Engineer: The target is a methyltransferase from Actinomycetes, possibly just one domain, and the binder is a nanobody.

Target sequence: MAGVYMPVSRRCGELLYTLVRATRPETVVEFGTSYGISTLYLAAAVRDNGTGHIVTTELSAVKLAAASANLAAAGVAEFVTLLGGDARDTLADVTGPVGFLLLDGWKDLYLPVLRLLEPVLSPGALVLADDLDFPELAGYLAHVRDPRNGYAGVSFPVDDGMELSCRV

Starting nanobody: QVQLQESGGGLVQAGGSLRLSCAASGSIEDMITMGWYRQAPGKLRELVAAIVLDEFTNYADSVKGRFTISRDNAKNTVYLQMNSLKAEDTAVYYCNASEISRDSELSYWGQGTQVTVSS

Backbone model:
């Protein structure tokens, strides 16, 4: 069967939009641009807030070109900086304050990427991690669920499960 | 492979209206982007209107309030209603659709339909 790409669900996209509208972040960081579908919802929220900017990173040049085209067609490209490369390199110079972080790239990089950005997370920043049902996320989940690490959070059953953490 | 065929172009007086149609050879339900572009002689092709994810609609500033894009998934057709036409709208209009398949974006273009607005 030829594979059909299935983008983030509309329900999940509406969640992303709502959280960004509510938190009004100065900087949104997305790990895992892919074809820019979740990025469209984030960008629409930043546009409608009238403030903020999105930094998104993707390793695949093919996916980045597609994401760029999709954002341009929707008229929201001006709110998005697309970075190509390994997220540990491309996000190294993000200065923040980061008020919303979406983790939706390679699962074994969720924790490294979170740790890279922790110094620039604002108080009350939200971190949303997608696709929880993977053994590679055990370290990430242990980190954000340990009260000593400064997060309050919840898991909930949207798509394949999501972990929402708030920097406290 | 999806083929796109535009129709509905022609000669019209300034202030008039046209409706362009873009018939697709297959389902448009899974398209990420569907839209209309135009190219006048000696100019670059420019976005006129797009629907993204059947949810986000974008228009070029020069056509806002005059043009309306819509889609009919049952007919696999995208429309561009063009009202209050101006001489500056004279161009070849192209239908475009894109989808993502197997780690690639596939982009489809129609052959174009001429719109000529006389003063």

Where is the site?

Analyst: Mainly on target helices carrying I37, L40, Y41, A44, N70, A73 and A74, with Y5 and Y35 in loops. Numbering is sequential along each chain, not an antibody scheme. All structures and outcomes are predicted, with each mutation judged from a computed interface rather than measured.

Engineer: The first step combines V52->Y and E105->I. Binder V52, in CDR2, rests against target L40, A73 and A74, while E105, in CDR3, meets target A66. What happens?

Analyst: The pair comes out far behind in the prediction, with no reliable placement. Tyrosine may be too bulky there, but either mutation could be responsible.

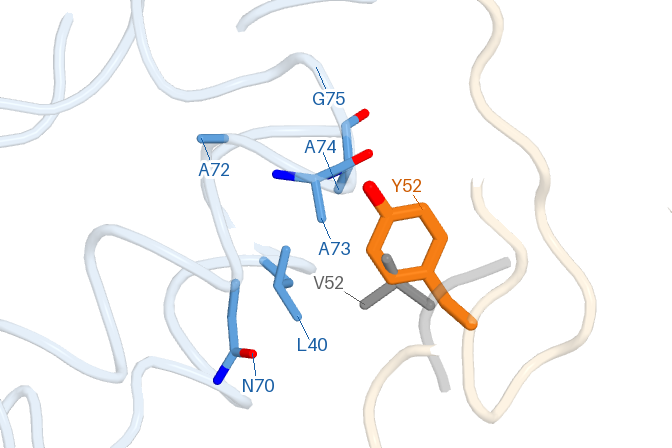
V52->Y overlaid on the earlier pose near target L40, A73 and A74, with the old side chain gray, the new orange and the target blue. In every panel, a dashed line is a polar contact in that particular model; a bond that most other predictions lack is treated as absent in the text.

Engineer: What about S98->G in CDR3, where serine grazes target N70?

Analyst: That falls behind. Glycine makes no lasting contact, though binder N58 gains a hydrogen bond to target A72's backbone. Extra loop flexibility may be the cost.

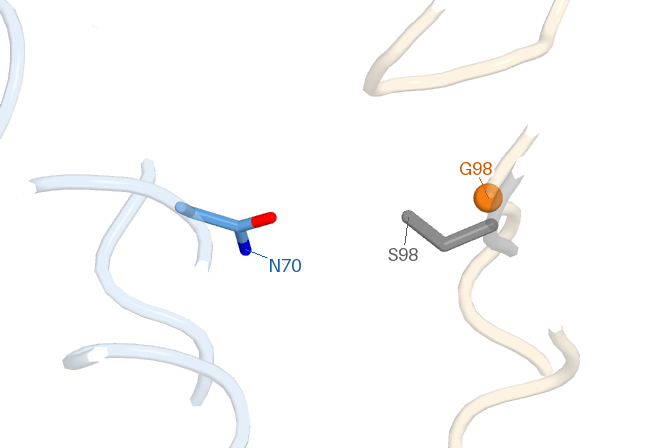
S98->G beside target N70.

Engineer: Next, V52->I with F56->D in CDR2. The valine touches target L40, A73 and A74, the phenylalanine L40, Y41 and A44.

Analyst: They land far behind. Isoleucine keeps valine's partners, and binder D56 and D54 form salt bridges with target R47 and R10. Those probably cannot replace the ring's hydrophobic packing, though neither mutation is isolated.

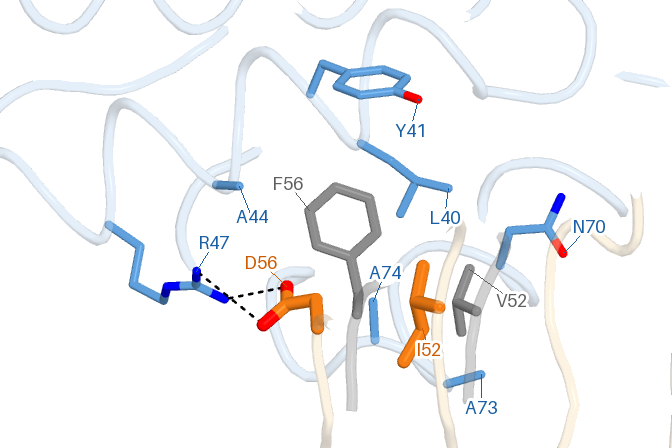
V52->I and F56->D among target L40, Y41, A44, R47 and A73.

Engineer: And D103->V? This CDR3 residue hydrogen-bonds through its backbone to target Y35.

Analyst: It trails the best design so far. The binder shifts, valine finds no stable partner, and binder S104 and E105 lose contacts too. A branched side chain may distort the loop.

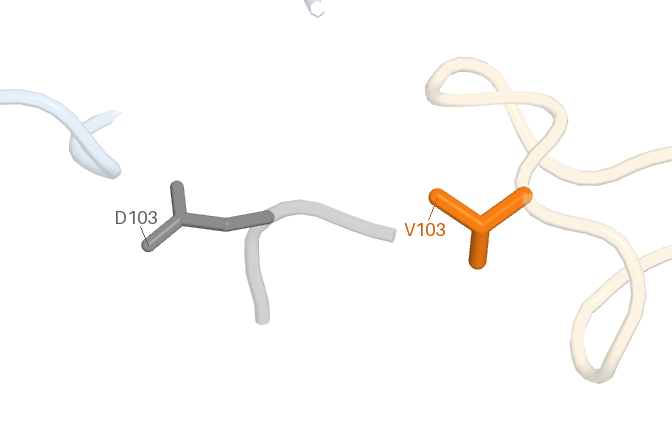
D103->V, with the old binder overlaid on the new pose and no target residue near enough to draw.

Engineer: Binder N58, in CDR2, hydrogen-bonds to target A73's backbone and lies against A74 and G75. How does N58->T fare?

Analyst: It comes out far behind. Threonine only skims that stretch, apparently too short to make the bond, and the binder's hydrogen bond to target Y41 also disappears.

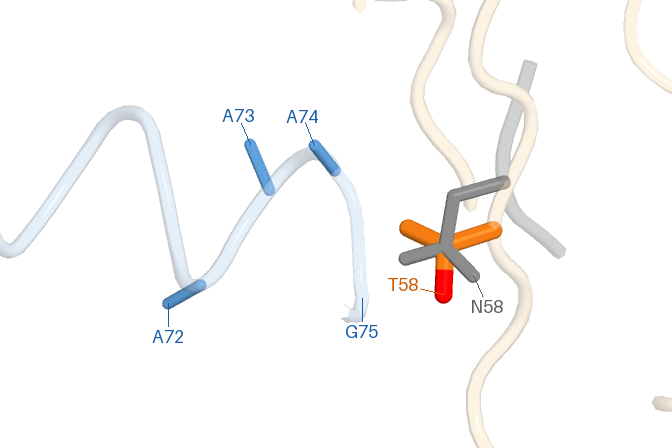
N58->T beside target A72 through G75.

Engineer: Now V52->Y with E55->I. V52 sits against target L40, A73 and A74. E55, in CDR2, forms a salt bridge with target R10 and a hydrogen bond with Y41, near the like-charged E14.

Analyst: Far behind, without a dependable pose. Both tyrosine variants end this way, suggesting crowding at binder position 52, although tyrosine never appears alone.

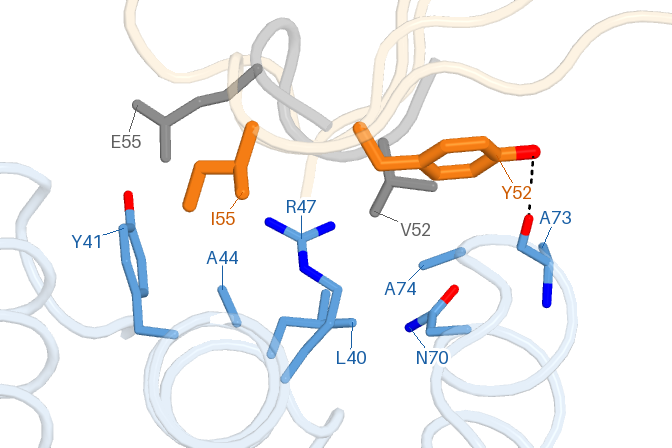
V52->Y and E55->I near target L40, Y41, A44 and A73.

Engineer: Suppose N58->V replaces the amide that bonds to target A73?

Analyst: The prediction puts it far behind and cannot settle on a placement. Valine's side chain cannot hydrogen-bond, which reinforces the likely importance of that amide.

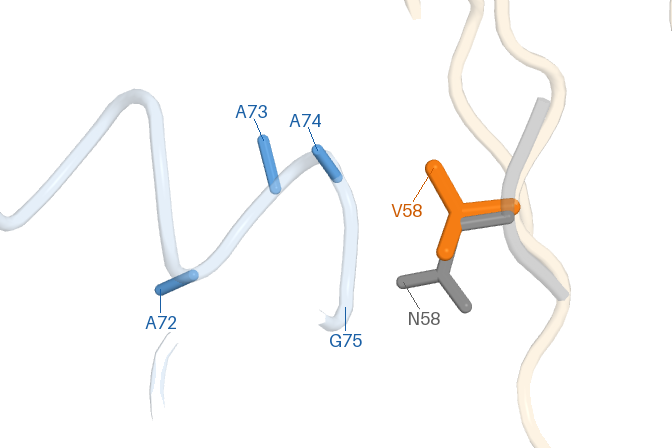
N58->V overlaid on the earlier pose beside target A72 through G75.

Engineer: What does E105->Q do, where glutamate touches target A66?

Analyst: It comes out ahead and becomes the best design so far. Glutamine keeps A66, adds target Y35 and hydrogen-bonds to N70. A neutral amide can donate hydrogen bonds and is easier to bury than a charge, which may explain the gain.

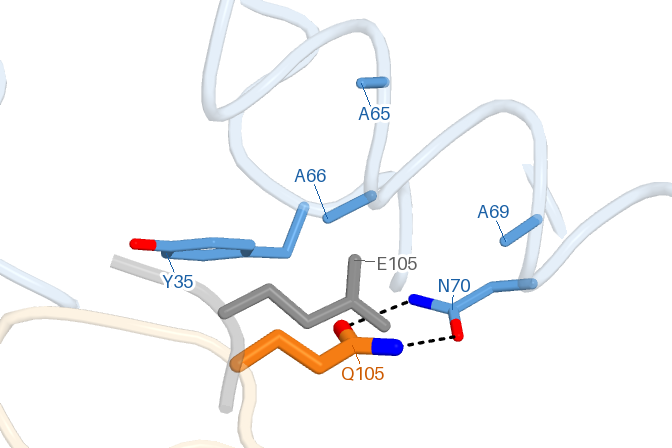
E105->Q among target Y35, A66 and N70.

Engineer: With Q105 carried forward, T33->I in CDR1? Threonine now only brushes target N70 and A73.

Analyst: This one drops behind. Isoleucine presses against N70, but binder V52, L53 and E55 each lose an interaction. The added bulk may displace CDR2.

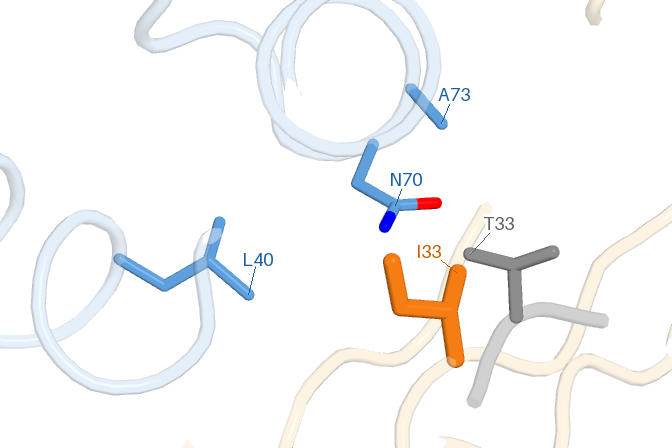
T33->I near target L40, N70 and A73.

Engineer: Then E55->G with R102->G. E55 engages target R10 and Y41, while R102, in CDR3, grazes target Y5.

Analyst: Together they finish behind. G102 makes a backbone-to-backbone hydrogen bond with Y5, but G55 holds no lasting contact. Lost packing or looser loops could account for it.

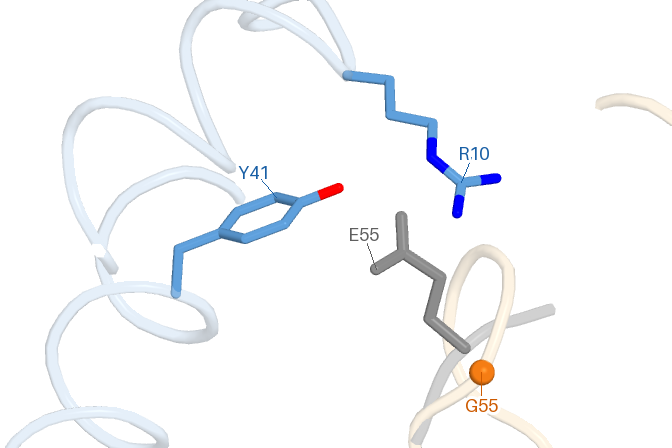
E55->G near target R10 and Y41.

Engineer: How about S104->V in CDR3, where serine now lightly touches target Y35?

Analyst: It comes out about level and is not kept. Valine's contact is equally faint, and a new salt bridge from binder D103 to target K63 brings no evident benefit.

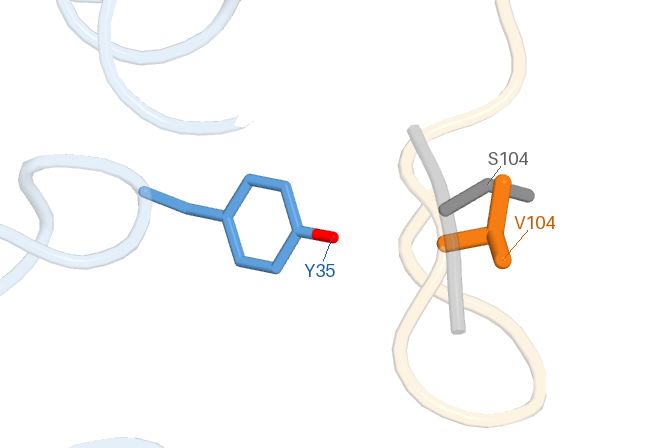
S104->V beside target Y35.

Engineer: Binder A50, in CDR2, sits against target A73. What follows from A50->L?

Analyst: A large drop in the prediction. Leucine still meets A73, but binder V52 loses target L40, and E55 loses its bond to Y41. The longer side chain probably wedges the surfaces apart.

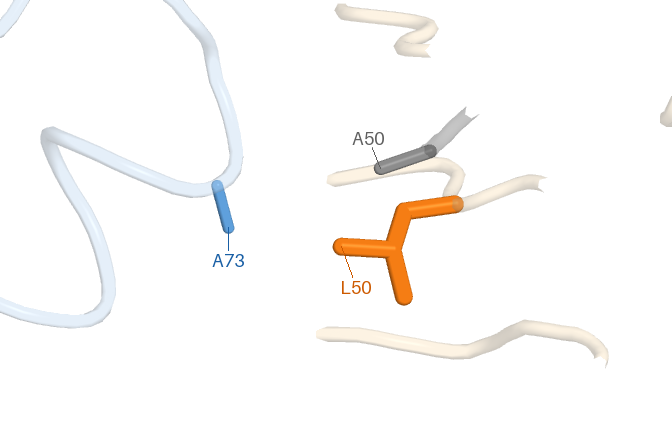
A50->L against target A73.

Engineer: The next step pairs E29->D with E55->L. E29, in CDR1, has no regular target partner, and E55 engages target R10 and Y41, close to E14.

Analyst: The pair comes out ahead, and both mutations are carried forward. D29 stays out of contact, while L55 nestles against target Y41 and A44. Binder F56 trades Y41 for R47, A74 and V76. Hydrophobic packing and relief from E14's repulsion may outweigh the lost salt bridge, though leucine's share is not isolated.

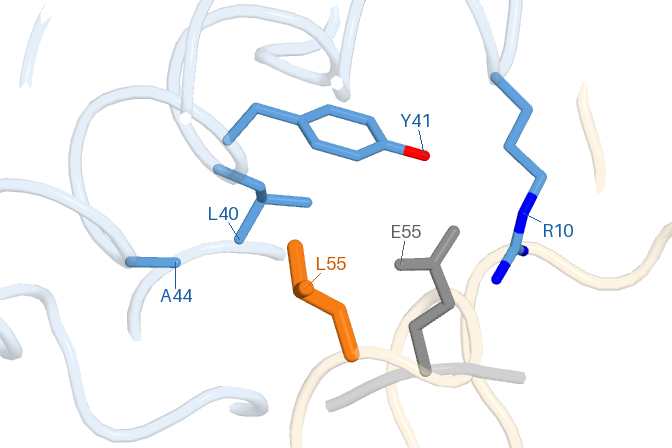
E55->L among target R10, L40, Y41 and A44.

Engineer: On that design, S104->H, again at the light contact with target Y35?

Analyst: Roughly a tie, so serine stays. Histidine also just skims Y35, and binder D103 loses its contact with target Y5. Position 104 seems peripheral.

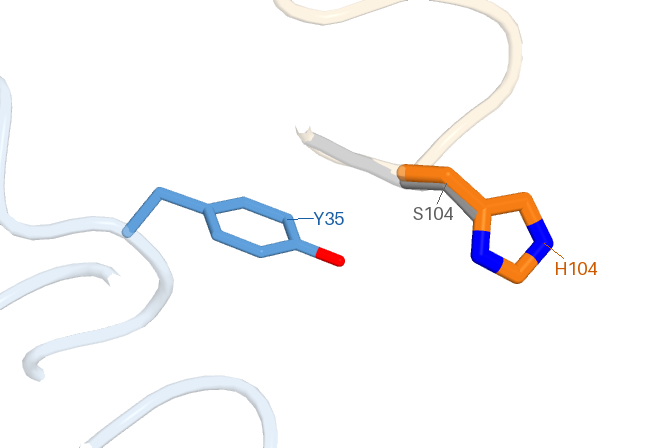
S104->H beside target Y35.

Engineer: Consider V52->Q with F56->Y. V52 touches target L40, A73 and A74, and F56 covers L40, A44, R47, A74 and V76.

Analyst: They come out far behind. Both hydrogen-bond to the target backbone, Q52 at N70 and A74, Y56 at L40 and A44. Yet Q52 gives up L40, and binder A50 and Q105 each lose a contact. Burying polar groups here may cost more than the bonds return.

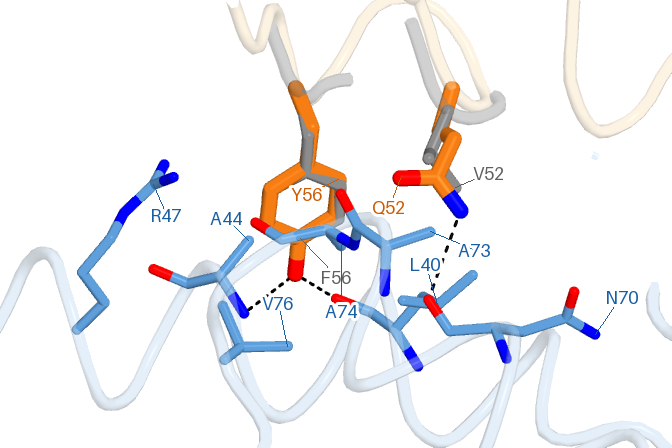
F56->Y and V52->Q among target L40, A44, N70 and A74.

Engineer: And D103->G? Aspartate now leans on target Y5, with its backbone bonded to Y35.

Analyst: The prediction is essentially unchanged, and aspartate stays. Glycine loses Y5 but preserves the bond that valine lost, so the backbone's position probably matters more than the charge.

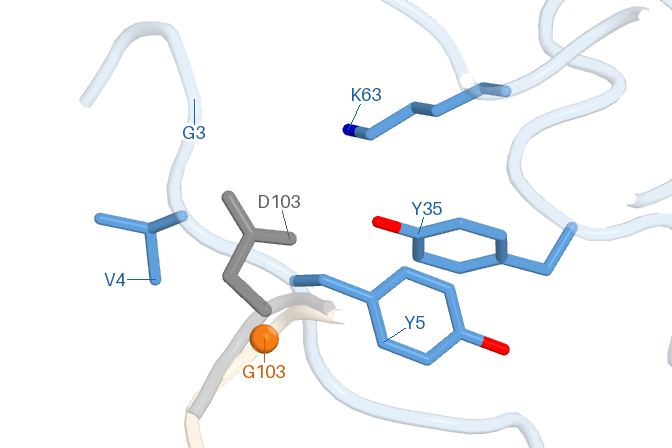
D103->G near target Y5, Y35 and K63.

Engineer: What of N58->W with I100->L? N58 bonds to target A73 and touches A74, while I100, in CDR3, contacts target Y5, Y35 and I37.

Analyst: That combination ends up far behind. Tryptophan lies against A73 and A74 without the hydrogen bond, and leucine swaps Y5 for target P7. Losing the amide fits the other N58 mutations, so leucine's effect is unclear.

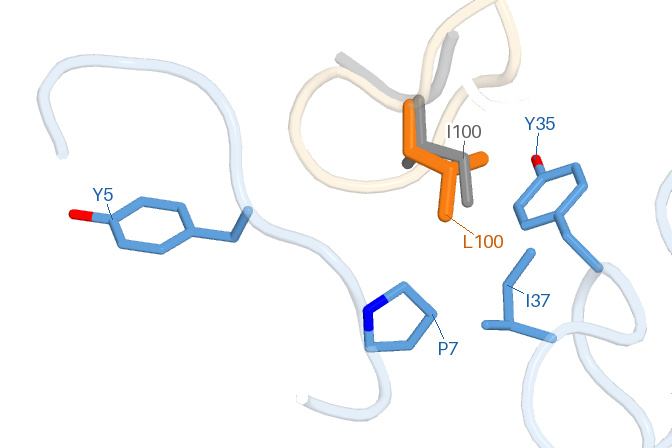
I100->L among target Y5, P7, Y35 and I37.

Engineer: Which design is best overall?

Analyst: The one carrying E29->D, E55->L and E105->Q, which comes out ahead of the start with a confidently predicted interface.

Final sequence: QVQLQESGGGLVQAGGSLRLSCAASGSIDDMITMGWYRQAPGKLRELVAAIVLDLFTNYADSVKGRFTISRDNAKNTVYLQMNSLKAEDTAVYYCNASEISRDSQLSYWGQGTQVTVSS

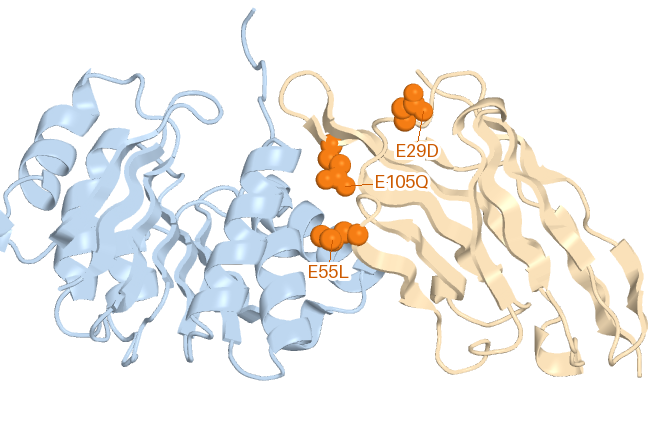
The final complex, with the target pale blue, the binder pale orange and the mutated side chains as orange spheres.

Engineer: So what does this target want from a binder?

Analyst: The predictions favor a snug hydrophobic CDR2 over target L40, Y41, A44, A73 and A74: a small A50, a compact V52, leucines at 53 and 55, and the ring of F56. Binder I32 and I100 cover target I37, with I100 also reaching Y5 and Y35. The favored polar anchors are binder N58's amide to target A73, Q105's amide to N70, and the backbone at 103 to Y35. Binder position 104 tolerates variety.

They argue against replacing N58, glycine at 98, valine at 103 and added bulk at 33 or 50. Paired mutations also caution against larger or polar side chains at 52 and polar ones at 56, even when these add hydrogen bonds or salt bridges.